The target is the transcriptional repressor NrdR.

Target sequence: MHCPFCRHPDSRVVDSRTTDDGTSIRRRRQCPDCSRRFTTVETCSLMVVKRSGVTEPFSRTKVINGVRKACQGRPVTEDALAQLGQRVEEAVRATGSAELTTHDVGLAILGPLQELDLVAYLRFASVYRAFDSLEDFEAAIAELREQTGPPAADDDDREGDVAGSQEDDRGSGGAAQAPEPAHAAD

Starting binder sequence: GMREVEELIEHNERLLPKVKHPSIRREIEVLIRVLKQARASGPPEDIIDELVIMIDPHVYMIENFYL

Predicted complex (target, then binder):
């Protein structure tokens, strides 16, 4: 490990501690040349196996982008999506596997997504239910609407004042619907 | 809308020859079949929009975590 101060190619480990969650090793190092101390953090690699057997690093950004598509019209913030991405990474690391398939990643999204937003969860989980016809999807849409009501993407609600003193009209995700973390399949 | 259904059909048909894994191929074939059924039967627009939202993340996962 090069010294970040003087670029000496080596350093001595003077202390090592595992982080609180046990997934990293925090090491204090001292440069033998300039005597300055610095900290490094060592983590396990987490890889996704692609179609040719080539691997690439797991990406929270890709997880967040996929989940965002299921959250269309839902009251889900970018901060909540970022937290979901972190929780998905924690879940996949907890399996102990260094390599994941696309199915492993998809399954790891389900729990955190169910806690975040029930409608987005039902949308995302639908294809894992062995659907094979339009009627299966229509039944899932009907189930989704019974449990949560219509999507709250609305700008026709006239409760607000005209003068934009409210923040939004916008709407797509309604504040009138709260996600529930526990969900029973119908 | 229906334009997005057409776009998803074309997209999934372009993905299918790239996919070698048998179970992932079957998933894409199901999605293409479902989208073509929706195009033919013309369900209400809100049903079409929800169908697109349900399919789109799955296609994204295949493209970004498998392909």
């Amino acid at each position: 490990m090069h010294c970040p101060f003087c670029r000496h190619p080596d350093s001595r480990v003077v202390d090592s501690r595992t982080t609180d969650d046990g997934t990293s090793i925090r090491r204090r190092r001292q440069c033998p040349d300039c005597s300055r101390r610095f900290t490094t953090v060592e983590t396990c690699s987490l890889m996704v196996v692609k179609r040719s057997g080539v691997t690439e690093p797991f990406s929270r950004t890709k997880v967040i982008n996929g989940v965002r598509k299921a959250c269309q019209g839902r009251p889900v913030t970018e901060d909540a999506l970022a937290q979901l991405g972190q929780r998905v990474e924690e879940a996949v690391r907890a399996t102990g596997s260094a390599e994941l398939t696309t199915h492993d990643v998809g399954l790891a999204i389900l729990g955190p997504l169910q806690e975040l937003d029930l409608v987005a969860y039902l949308r995302f989980a639908s294809v894992y239910r062995a659907f094979d016809s339009l009627e299966d999807f229509e039944a899932a849409i009907a189930e989704l609407r019974e449990q949560t009501g219509p999507p709250a993407a609305d700008d026709d609600d006239r409760e607000g004042d005209v003068a934009g003193s409210q923040e939004d009209d916008r709407g797509s995700g309604g504040a009138a619907q709260a996600p529930e973390p526990a969900h029973a399949a119908d | 809308g229906m334009r997005e259904v057409e776009e998803l059909i074309e997209h999934n048909e372009r993905l299918l020859p790239k996919v070698k894994h048998p179970s992932i191929r079957r998933e894409i074939e199901v999605l293409i079949r479902v989208l073509k059924q929706a195009r033919a039967s013309g369900p209400p627009e809100d049903i079409i929009d929800e169908l697109v939202i349900m399919i789109d993340p799955h296609v994204y996962m295949i493209e970004n975590f498998y392909l």

All structures here are computer models, and the effects on binding are predicted from them rather than measured.

The first mutant, I24Y, replaces an isoleucine in the binder's second helix that has no consistent target contact. Predicted affinity falls sharply. Tyr24 lies against target Arg51, and binder Leu31 and Asp56 add contacts with target Phe137 and Lys69, so the contacts do not explain the loss.

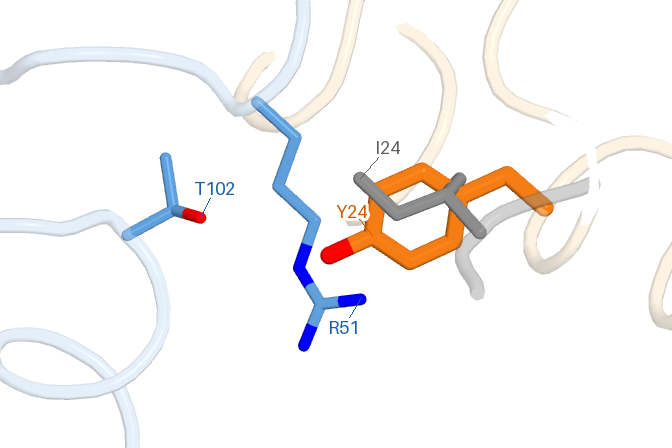
I24Y near target Arg51 and Thr102, with the old side chain in gray, the new one in orange and target residues in blue. These views use one predicted model apiece and draw its polar contacts as dashes; the text follows the consensus of the predictions, so the two can differ.

I53A+M54D alters the third helix, where Ile53 touches target Gln72 and Arg123, and Met54 rests on target Arg123, Phe137 and Ile141. Predicted affinity drops steeply, and no reliable binding mode emerges. Lost hydrophobic packing and a charge beside nonpolar residues are plausible causes, though the two mutations cannot be separated.

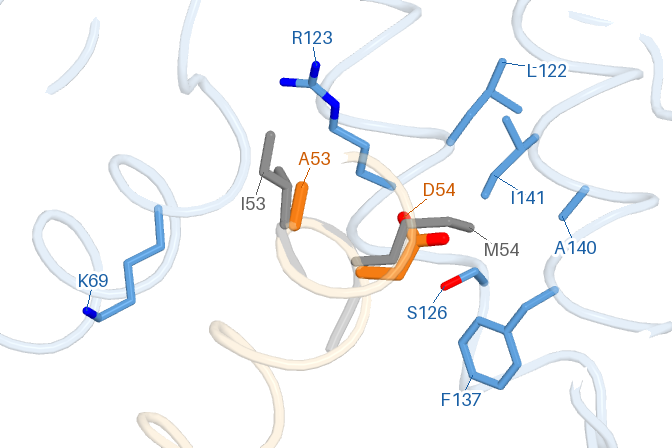
I53A+M54D laid onto the lead's pose, near target Arg123, Phe137 and Ile141.

R33W replaces a second-helix arginine that hydrogen-bonds to the backbone of target Asp132. The result is a large fall in predicted affinity. The binder cannot be placed with confidence, perhaps because the rigid indole is hard to accommodate here.

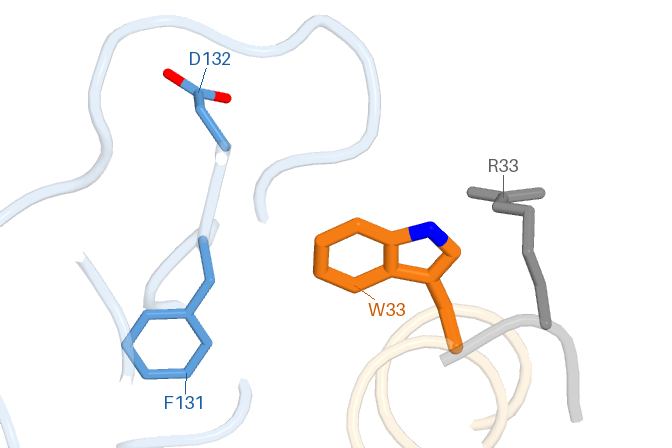
R33W beside target Phe131 and Asp132.

R33L exchanges the same hydrogen-bonding arginine for leucine. Predicted affinity is essentially unchanged, and the starting design remains the current lead. Leu33 only grazes target Asp132, suggesting that the bond is dispensable and that tryptophan's bulk was the problem.

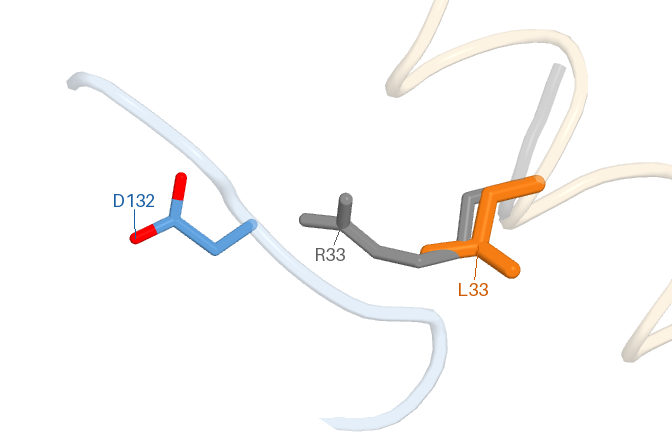
R33L beside target Asp132.

R33H+Y66I pairs another change at Arg33 with replacement of Tyr66, which lies against target Arg51 and shares a backbone hydrogen bond with it. Predicted affinity falls substantially. His33 scarcely reaches target Asp132, and Ile66 contacts target Lys50 instead of Arg51. The tolerance of R33L casts suspicion on Y66I, but histidine may also contribute.

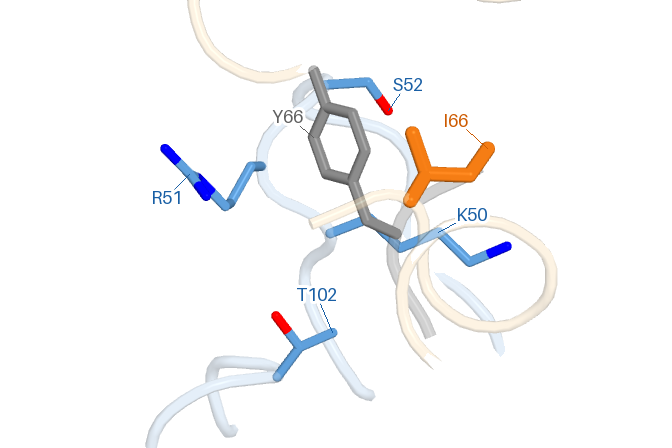
Y66I near target Lys50, Arg51 and Ser52.

L67D puts a carboxylate side chain at the binder's C-terminus, where leucine leans on target Arg51. A steep decline in predicted affinity follows. Asp67 forms a salt bridge with target Lys50, and binder Leu31 and Asp56 add contacts. An exposed ion pair may be a poor substitute for leucine's nonpolar surface.

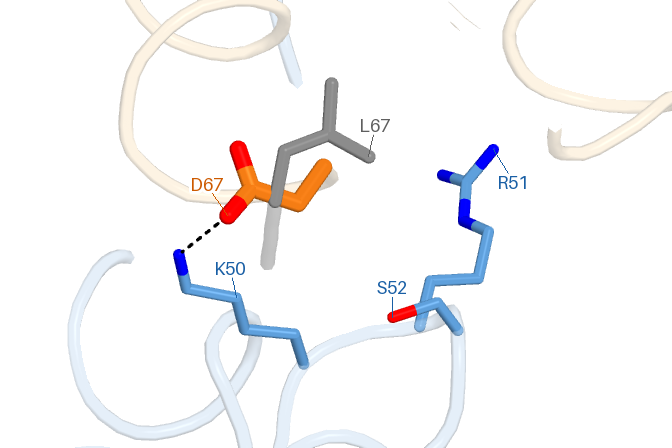
L67D near target Lys50, Arg51 and Ser52.

In A38D+E50D, the original Ala38 touches target Leu134, while Glu50 forms a salt bridge with target Arg123 and contacts Ile141. Predicted affinity is far lower, with no dependable model of the complex. Asp38 may bring charge against a hydrophobic residue, and the shorter Asp50 may not reach its partner; either could be responsible.

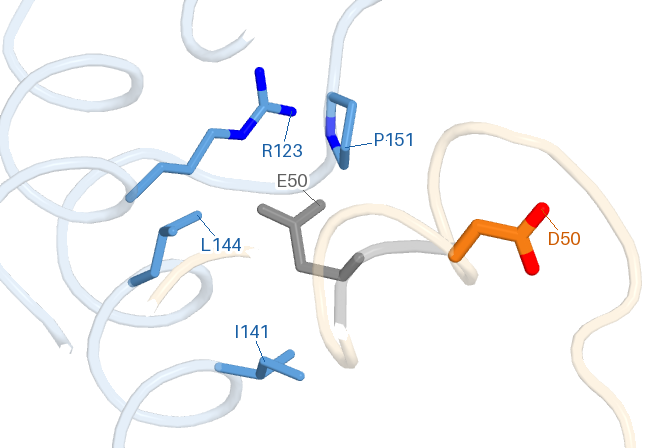
E50D laid onto the lead's pose, near target Arg123, Ile141 and Leu144.

I47T introduces a hydroxyl in the third helix, where isoleucine sits against target Ile141. Predicted affinity rises, and this mutant becomes the current lead. Thr47 hydrogen-bonds to target Arg145, and neighboring binder Asp46 gains a backbone hydrogen bond to the same arginine. A small polar residue apparently suits this boundary between nonpolar and charged surface.

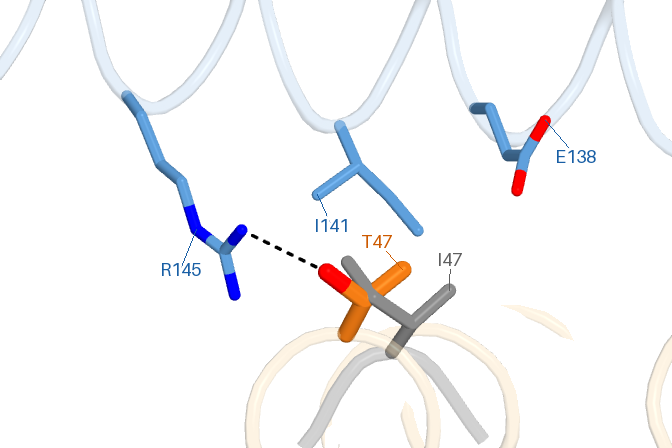
I47T near target Glu138, Ile141 and Arg145.

M61F replaces a third-helix methionine that contacts target Val127 in the current lead. Predicted affinity falls. Phe61 touches both Phe124 and Val127 of the target, but a rigid ring may fit between them less comfortably than flexible methionine.

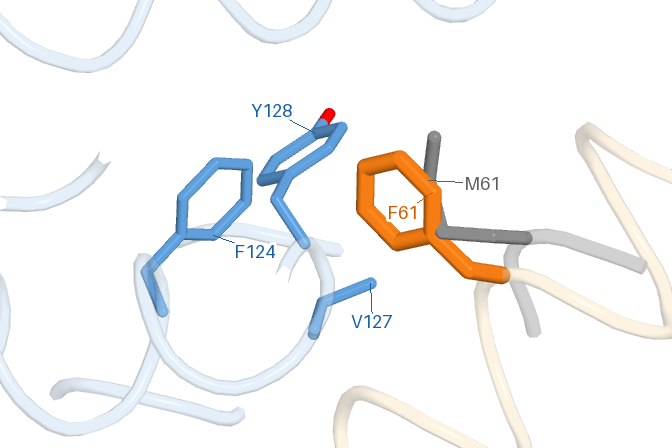
M61F among target Phe124, Val127 and Tyr128.

H58F removes a histidine that, in the current lead, hydrogen-bonds to target Ser126 and lies against Ser126, Val127 and Phe137. The mutant loses much of its predicted affinity. Phe58 keeps only the Val127 contact, and the binder shifts, forming some new contacts but losing the bonds from its Ser23 and Glu27 to target Arg51. The larger, nonpolar ring probably disturbs how the helix seats.

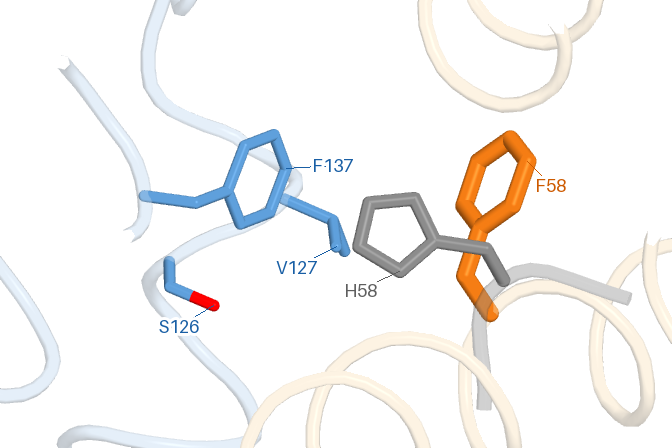
H58F near target Ser126, Val127 and Phe137.

E50R reverses the charge of the glutamate that pairs with target Arg123 and touches Ile141. Predicted affinity falls heavily, and no convincing complex is found. Repulsion from Arg123 is a likely cause; together with A38D+E50D, this suggests that both charge and reach matter.

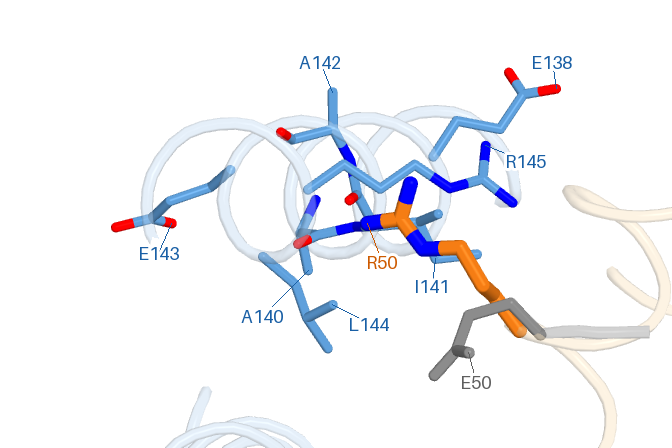
E50R laid onto the lead's pose, near target Ile141, Leu144 and Arg145.

A38Y enlarges the second-helix alanine that meets target Leu134. Here predicted affinity drops markedly. Tyr38 still touches Leu134 and binder Glu50 gains target Leu144, but binder Ser23, Asp46 and Met54 lose interactions with target Arg51, Arg145 and Ser126, respectively. The ring may wedge the partners apart.

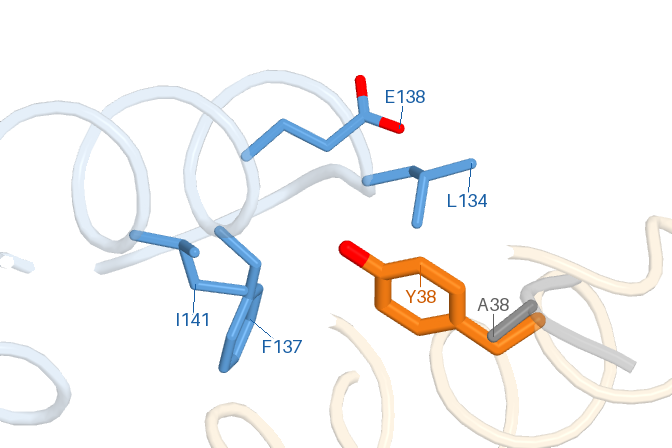
A38Y near target Leu134, Phe137 and Ile141.

I24H+E27K changes two second-helix residues: in the current lead, Ile24 touches target Arg51 and Ser52, and Glu27 forms a salt bridge with Arg51. Predicted affinity ends up much lower. His24 keeps the Arg51 contact and Lys27 hydrogen-bonds to the backbone of target Val127, while binder Ser23 and Tyr66 lose interactions with Arg51. Positive charge near that arginine, a ring at position 24, or both may be at fault.

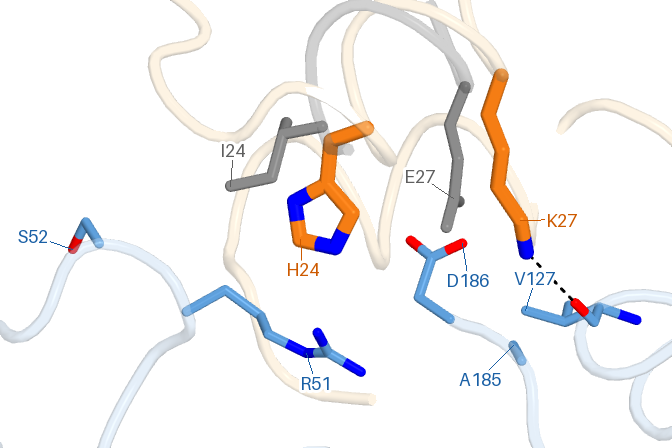
I24H+E27K near target Arg51, Ser52, Val127 and Asp186.

P57L+N64E modifies the third helix, where Pro57 touches target Lys69 and Ala70, and Asn64 contacts target Lys62 and bonds to it through the backbone. Predicted affinity rises, so both mutations join I47T in the current lead. Leu57 reaches target Gly66, Ala70, Arg123, Phe124 and Val127. Glu64 adds a salt bridge with Lys62 and a backbone hydrogen bond to target Lys50, and binder Asp56 pairs with Lys69. Fuller packing, a more regular helix without proline and complementary charge could all help, though neither mutation is tested alone. Binder His58 loses its bond to target Ser126, so that bond appears nonessential.

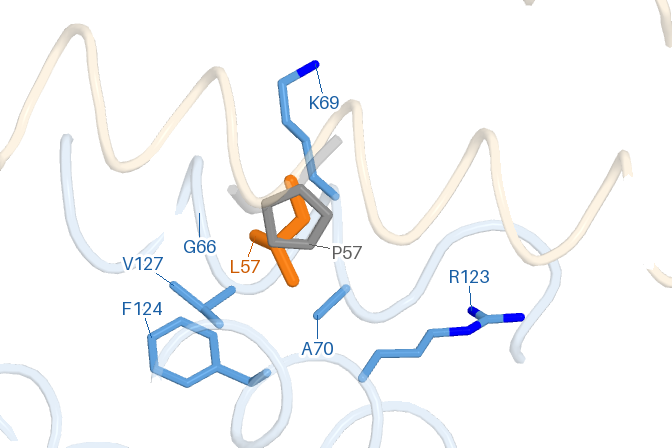
P57L among target Gly66, Lys69, Ala70, Arg123, Phe124 and Val127.

E27V+R33G removes Glu27, which pairs with target Arg51 but lies near the like-charged Asp186, and Arg33, which bonds to the target's Asp132 backbone. Predicted affinity holds about level, and the lead is retained. Neither new residue makes a lasting target contact; binder Gln37 loses its bond to target Leu134, while binder His58 gains contact with target Phe137. Relief of repulsion may offset the lost salt bridge, whose absence alone seems unlikely to explain I24H+E27K.

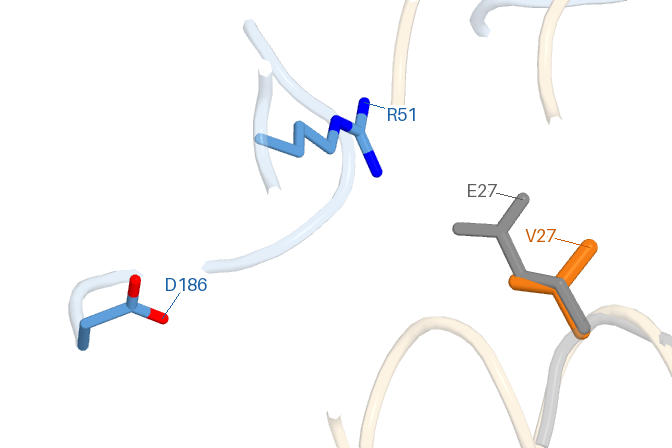
E27V near target Arg51 and Asp186.

L31I+L51A alters a leucine in each interface helix, both resting on target Phe137. There is no appreciable change in predicted affinity, and the mutations are not kept. Ile31 has no stable target contact, Ala51 just brushes target Ile141, and binder Met54 gains contact with target Arg123. Other binder residues around Phe137 may provide enough cover.

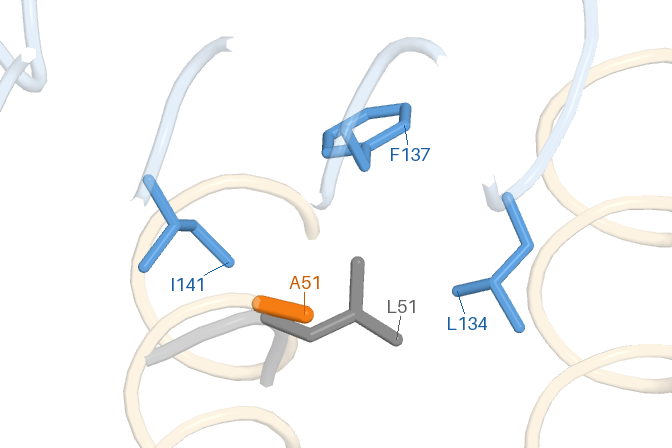
L51A near target Leu134, Phe137 and Ile141.

The best design overall is I47T+P57L+N64E, with a confidently modelled interface and much higher predicted affinity than the starting binder.

Final binder sequence: GMREVEELIEHNERLLPKVKHPSIRREIEVLIRVLKQARASGPPEDTIDELVIMIDLHVYMIEEFYL

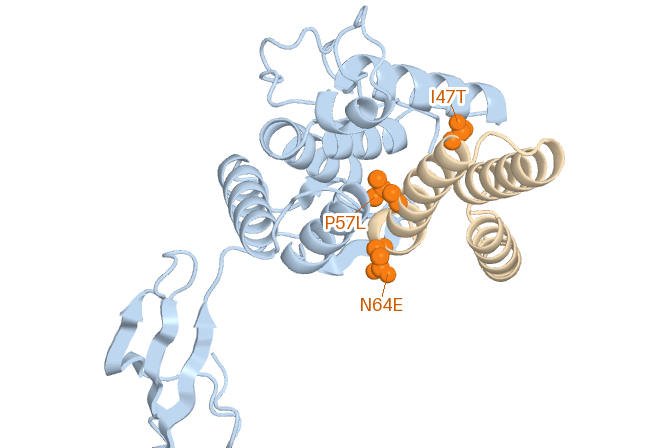
The final complex, with the target in pale blue, the binder in pale orange and side chains that differ from the start as orange spheres.

For NrdR, the predictions favor a hydrophobic binder face bordered by polar and acidic residues. Leu57 and flexible Met61 cover target Phe124 and Val127, with His58 alongside, while Val34, Met54 and Ile55 meet target Phe137 and a small Ala38 meets Leu134. Binder Tyr60 and Phe65 extend the interface around target Lys62, though neither was varied. The target's basic residues are matched by binder Glu50 at Arg123, Asp46 and Thr47 at Arg145, Asp56 at Lys69 and Glu64 at Lys62. Ile24, Tyr66 and Leu67 are best retained near target Arg51.

Binder positions 27, 31, 33 and 51 tolerate some substitutions. The predictions disfavor large aromatic replacements at 24, 33, 38, 58 and 61, arginine at 50 and aspartate at 67. On the weaker evidence of double mutants, they also argue against lysine at 27 and aspartate at 38, 50 or 54.